User: The target is a SAM-dependent methyltransferase from an unclassified Bdellovibrio, possibly just one domain of it: MTSQIVKLSERLTFVYENLIPDKDVWDICCDHGYLGIAAYKNANFTHIYFVDRVPEIIERLKIQFHKSVFKIDSAVKATFICTSAQEIKTNVTGTVCITGVGGSTVFKILDGLSKNNLLNADRLILGPHRDEMNLLEMIKDSERLNQYQLKSEIKVVERTTSRSLFILDKKNV

The starting design is a 63-residue minibinder: MEKEVDGVRLTKETAGDLHAFRLRDLASGIEVTMIFNPDLMTDEQGEAFARSAFRSMMAQANR

Modelled complex:
């Protein structure tokens, strides 16, 4: 494991610190699920949803989850969903986290959920690894997604690399 | 505004409706910028987030 793993831990920490307590957490395109596992262990949330379209990823995640929470007696619920995220059929509330995919994919997921009247989260935490500013513009211009406004962006520059996390909150209207 | 203490430069900026705090370690060039909507987050909160993120990044880089 290298400095890239440590950087992902710092990125995970920023996401974690901005999760809304006492509400659901959606770790979408979750890959290893480190965010959702951390949220589950903290017990400050109600229900953790892990979503990934790749069956092998969900299988490995279930194994890692059970090892990680082996002796934790928690009232927090965990659900694992193997599907393309825009095909989710459950009402999505609380905080939605989408990291590690491109900006166009993030937009397709959010747009699909909104088309089905299932995007009812209070906060979106978005960390696309490319097309970052295009994503914000697309959300602002979308009649289905402009209910979300940029609260903050944290941008980290190290040498020649730059990466951002966007936090969008639902407007109070 | 710009301040410099112990090799770290703090800059406050505005860009349209947004505010930003940027911290840059002058020796390494590592930089963290917190950009935020002042209607939803106060300048005090924004600076605190920027400083916290910067400390975490510097701790990671020094390992």
């Amino acid at each position: 494991m290298t400095s890239q793993i440590v950087k992902l831990s710092e990125r995970l920490t920023f996401v974690y610190e901005n999760l809304i307590p006492d509400k659901d957490v959606w770790d979408i395109c979750c890959d290893h699920g480190y965010l959702g596992i951390a949220a589950y262990k903290n017990a400050n949330f109600t229900h953790i949803y892990f979503v990934d379209r790749v069956p092998e990823i969900i299988e490995r995640l279930k194994i890692q989850f059970h090892k990680s929470v082996f002796k934790i007696d928690s009232a927090v619920k965990a659900t694992f969903i193997c599907t393309s995220a825009q095909e989710i059929k459950t009402n999505v509330t609380g905080t939605v986290c989408i990291t590690g995919v491109g900006g166009s994919t993030v937009f397709k997921i959010l747009d699909g959920l909104s088309k089905n009247n299932l995007l009812n989260a209070d906060r979106l935490i978005l960390g696309p690894h490319r097309d970052e500013m295009n994503l914000l513009e697309m959300i602002k211009d979308s009649e289905r997604l402009n209910q979300y406004q940029l609260k903050s962006e944290i941008k980290v520059v190290e040498r020649t690399t730059s990466r951002s996390l966007f936090i969008l909150d639902k407007k109070n209207v | 505004m710009e301040k410099e203490v112990d090799g770290v430069r703090l800059t406050k900026e505005t860009a349209g409706d947004l505010h930003a705090f940027r911290l840059r370690d002058l020796a390494s060039g590592i930089e963290v910028t917190m950009i935020f909507n002042p209607d939803l987050m106060t300048d005090e909160q924004g600076e605190a987030f920027a400083r916290s993120a910067f400390r975490s990044m510097m701790a990671q880089a020094n390992r």

Where do they meet?

Expert: The structures and binding effects here are all computed predictions, not experimental findings. The binder's fourth strand runs alongside the target strand Q149 to E158. Backbone hydrogen bonds join binder E31, T33 and I35 to target V157, K155 and E153, and binder loop residue N37 to target K151. The same loop rests on target Q149 and K151, while the binder's helix reaches target E10 and F14, both helical, and the strand around V156.

User: The first mutant combines V32L and L40M. Binder V32, in the strand, touches target I154, and L40, in the loop, touches target Q149 and K151. Is binding stronger or weaker?

Expert: Weaker, by prediction, so the start remains the working design. M40 keeps the same partners and L32 adds target F14, but binder M34 loses target S152 and binder A53 loses I154. The bulkier leucine may push its neighbors away, though neither replacement can be blamed separately.

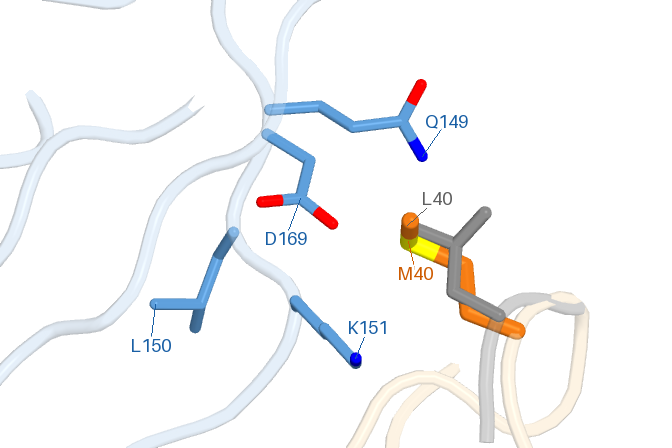
L40M beside target Q149, L150 and K151, with the old side chain gray, the new one orange and target residues blue. In every panel, a dashed line is a polar contact in that particular model; the description keeps to bonds found in a majority of the models.

User: Binder I35 hydrogen-bonds through its backbone to target E153 and also lies against it. Is I35L bad news for binding?

Expert: Yes, very bad news in the prediction. The mutant has no reliable placement on the target. Isoleucine branches at its beta carbon, which favors strand geometry, so leucine may support the pairing less well despite being the same size.

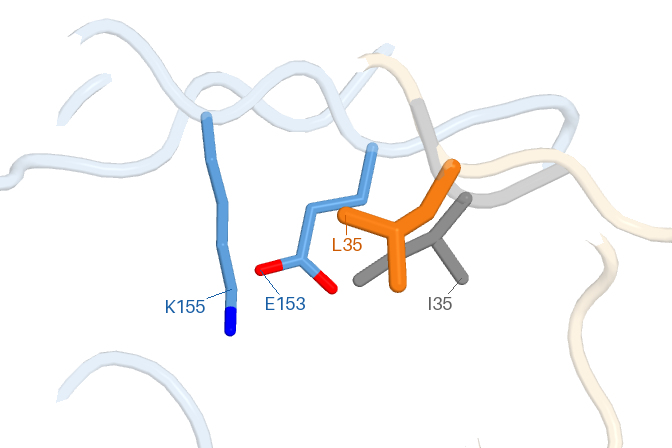
I35L with target E153 and K155.

User: Binder Q60, on the helix, touches target E10. Where does Q60H stand relative to the working design?

Expert: Behind it in predicted binding. H60 keeps E10 and adds target S9, and binder F49 reaches target N18. Those extra contacts don't explain the decline; perhaps the flexible glutamine amide suits this polar spot better than a ring.

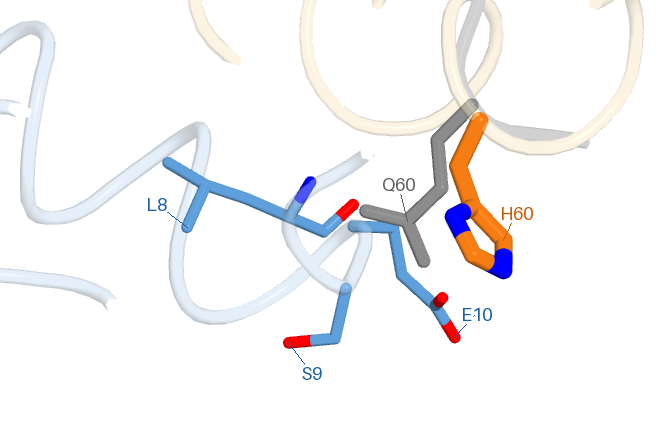
Q60H near target L8, S9 and E10, with the old binder laid onto the new pose.

User: Take E31Q with N37S. Binder E31 makes a backbone bond to target V157, while N37 makes one to target K151 and sits against it. Does this mutant bind more or less avidly?

Expert: It is predicted to bind far less avidly, and no trustworthy complex emerges. The replacements lie at opposite ends of the strand pairing, one removing a charge and the other shortening a loop side chain. Either or both could be responsible.

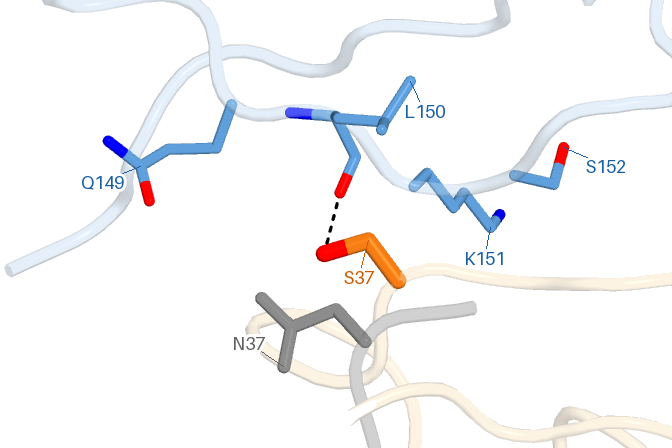
N37S beside target Q149 to S152.

User: What about L40S, at the loop leucine that leans on target Q149 and K151: stronger or weaker?

Expert: Much weaker, as computed, with no dependable docking. Glutamine and lysine have polar tips but hydrocarbon stems that a leucine can cover. Serine is probably too short and polar to do so.

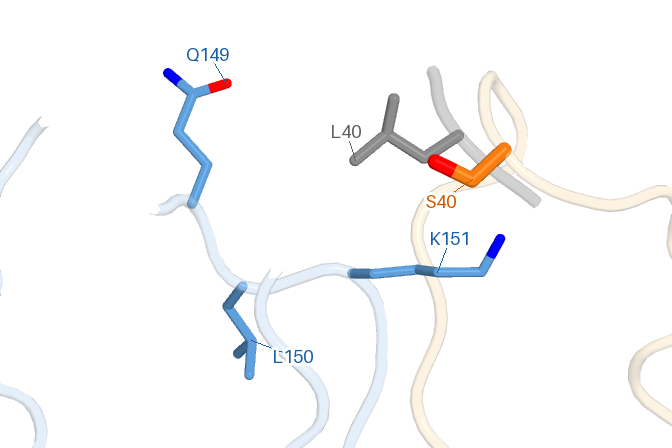
L40S with target Q149, L150 and K151.

User: L40I replaces that same leucine against Q149 and K151. Is it bad news?

Expert: Yes, the predicted loss is large, and again the binder's position is uncertain. Hydrophobicity alone is evidently not enough. Leucine's reach and shape seem to matter, and branching next to the backbone, useful in a strand, may strain this loop.

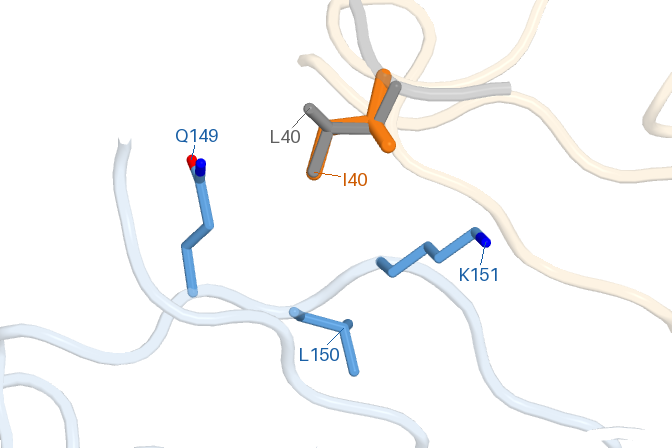
L40I with target Q149, L150 and K151.

User: The next loop residue, M41, touches target K151. Does M41R come out ahead or behind?

Expert: Far behind in modelled binding, without a credible bound arrangement. Methionine offers the lysine's stem a neutral surface. Arginine brings a positive charge close to another positive charge, a plausible source of the loss.

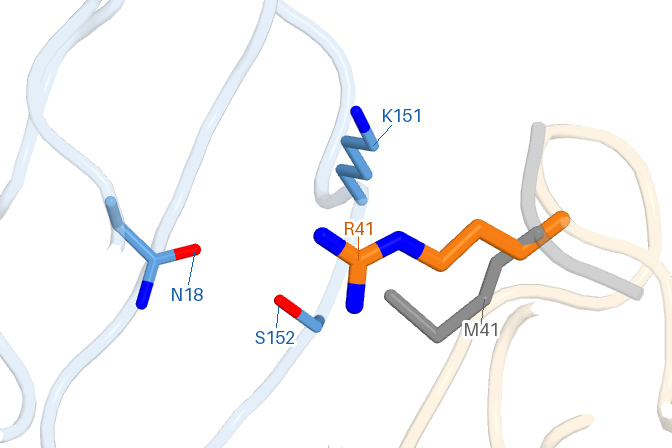
M41R near target N18, K151 and S152.

User: Now F36I with M41K. Binder F36, on the strand, touches target S152, and M41 touches K151. More avid or less?

Expert: Far less, the prediction says, and the complex cannot be placed with confidence. Lysine at 41 fits the same charge argument as arginine, but the aromatic ring at 36 disappears too, so the effects can't be separated.

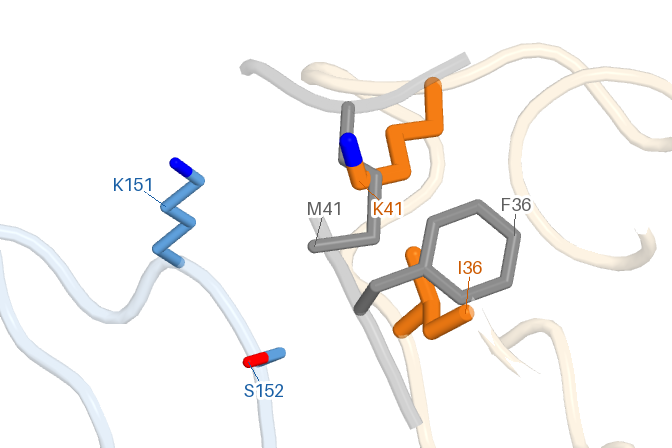
F36I and M41K beside target K151 and S152.

User: E31F alters the strand residue whose backbone bonds to target V157. Stronger or weaker?

Expert: Predicted binding is weaker. The backbone bond survives, F31 gains side-chain contact with V157, and binder I30 reaches target E158. The contacts don't account for the result; losing the glutamate's charge may cost more than the ring contributes.

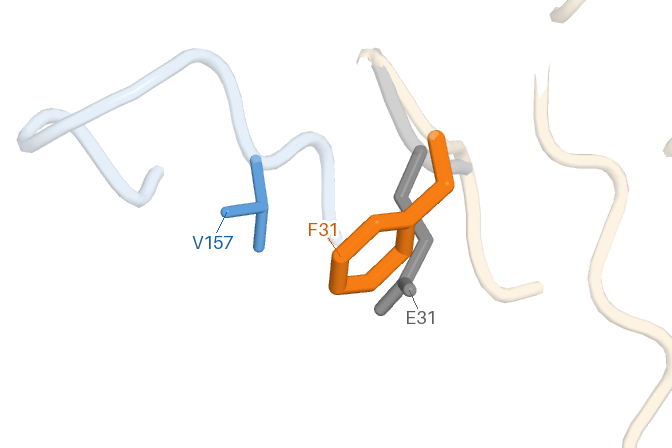
E31F next to target V157.

User: Binder V32 rests against target I154. Is V32T bad news?

Expert: Yes, severely so in the prediction, which finds no convincing way to seat the binder. Threonine has nearly valine's shape but trades a methyl for a hydroxyl. That polar group is probably unwelcome between the binder's core and the hydrophobic I154.

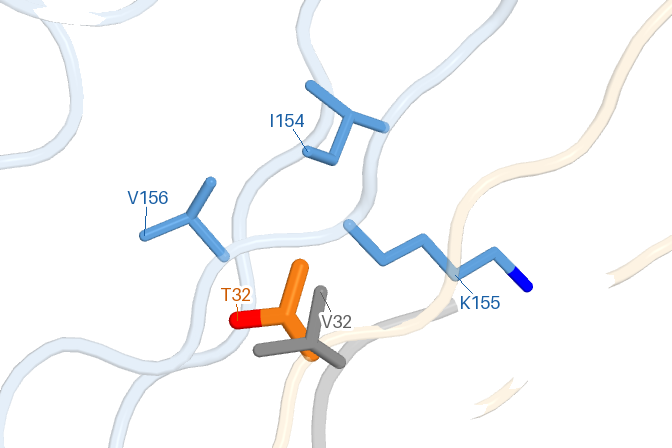
V32T with target I154, K155 and V156.

User: Where does Q60A stand, replacing the helix glutamine that meets target E10?

Expert: Behind the working design in computed binding. A60 still touches E10, binder F49 gains target F14 and N18, and binder M57 gains target R11. As with histidine, more contacts accompany a poorer outcome, suggesting that glutamine's length and polar tip suit this position.

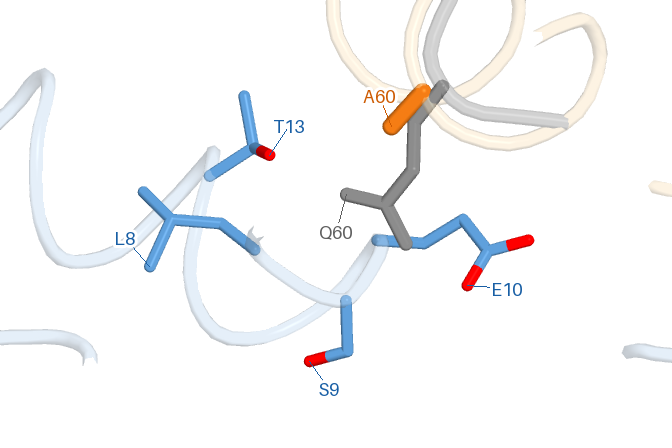
Q60A near target S9, E10 and T13, with the old binder laid onto the new pose.

User: Consider N37V with M41R. Both original residues touch target K151, and N37 also bonds to its backbone. More or less avid?

Expert: It is expected to be far less avid, and its docking is unresolved. M41R does comparable damage alone, so this mutant says little about valine at 37.

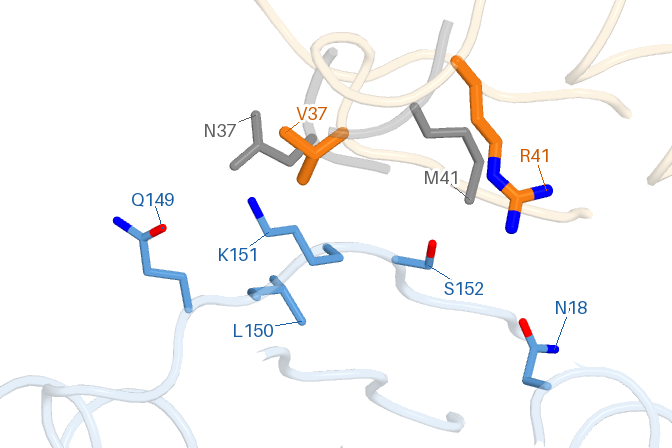
N37V and M41R around target Q149, K151 and S152.

User: E31K reverses the charge at the residue backbone-bonded to target V157. Stronger or weaker?

Expert: Weaker, according to the prediction. Like phenylalanine, lysine keeps the bond and adds contact with V157. Both remove a negative charge, which may be useful near target K155, although no salt bridge appears among the contacts.

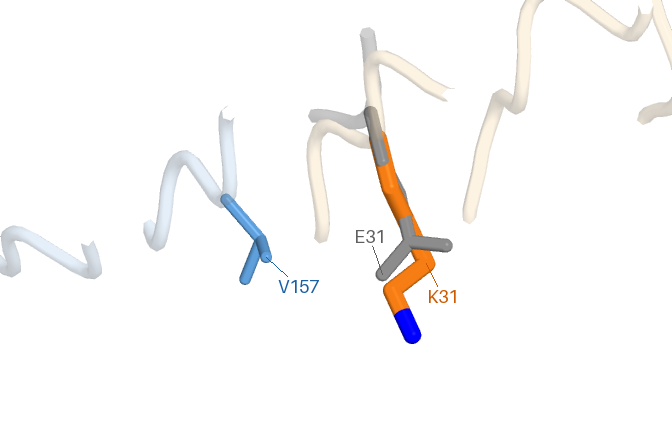
E31K next to target V157.

User: Binder Q45 is on the helix and has no lasting contact with the target. Is Q45E bad news?

Expert: No, it's good news for predicted binding, and this mutant becomes the working design. E45 makes no lasting contact either, so contacts can't explain the gain. Glutamate near a helix's N-terminal end can stabilize it, or the added charge might favor the target's lysines from a distance.

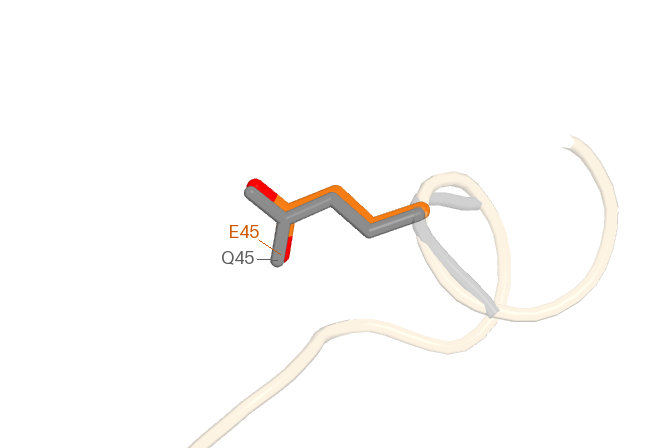
Q45E, with no target residue close enough to be drawn.

User: With E45 in place, where does F36Y stand? The phenylalanine touches target S152.

Expert: Ahead in predicted binding, so Y36 joins E45 in the working design. Tyrosine still meets S152. It preserves the ring and adds a hydroxyl, which may suit the polar surroundings, though no new hydrogen bond is evident.

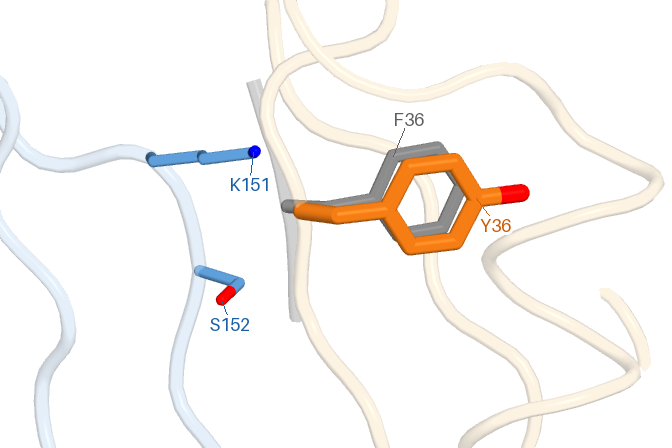
F36Y beside target K151 and S152.

User: On the helix, take S56T with M57I. Binder S56 only grazes target E10, while M57 now touches target E10, V156 and E158. More or less avid?

Expert: More avid, as modelled, and both are carried forward. T56 sits against E10 and F14; I57 keeps E10 and V156 and exchanges E158 for F14. Meanwhile binder V32 and A53 lose target I154, and binder M34 loses S152. Better coverage of the F14 ring by branched side chains may outweigh those losses, but neither replacement can take the credit alone.

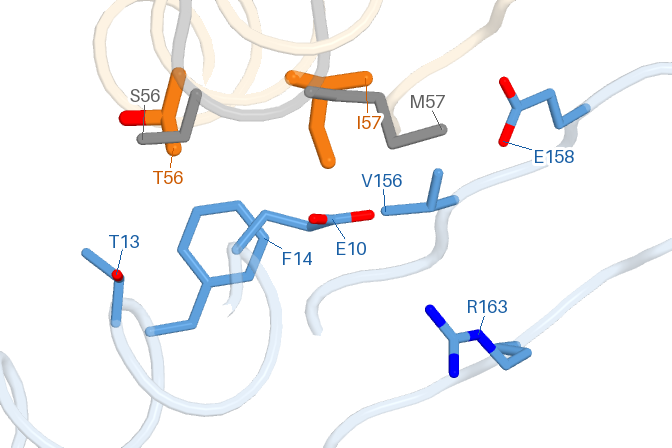
S56T and M57I among target E10, F14, V156 and E158.

User: Which design is best overall?

Expert: The one carrying Q45E, F36Y, S56T and M57I. It is predicted to bind far better than the start, with a confidently modelled interface. Its sequence is: MEKEVDGVRLTKETAGDLHAFRLRDLASGIEVTMIYNPDLMTDEEGEAFARSAFRTIMAQANR

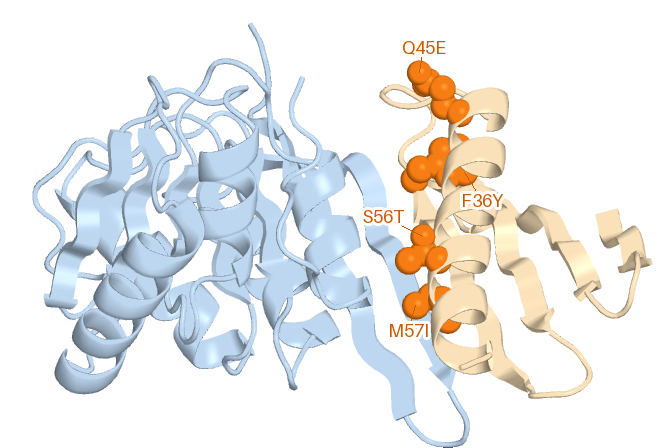
The whole final complex, target pale blue and binder pale orange, with side chains that differ from the start as orange spheres.

User: What does this target want from a binder?

Expert: The predictions favor a strand paired with target K151 to V157 through the backbones of binder 31, 33, 35 and 37. Along it they prefer glutamate at 31, nonpolar valine at 32, beta-branched isoleucine at 35 and tyrosine at 36 against target S152, with M34 covering target I154. The loop does best with leucine at 40 and neutral methionine at 41 over target Q149 and K151; N37 stays, though it is never changed alone.

On the helix, they favor threonine and isoleucine together at 56 and 57, joining A53 around target F14, plus glutamine at 60 by target E10 and glutamate at 45, away from the interface. They argue against positive charge at 31 or 41, a polar group at 32, and even close substitutes for I35 or L40. Extra contacts alone, as with a ring at 31 or 60, do not ensure better predicted binding.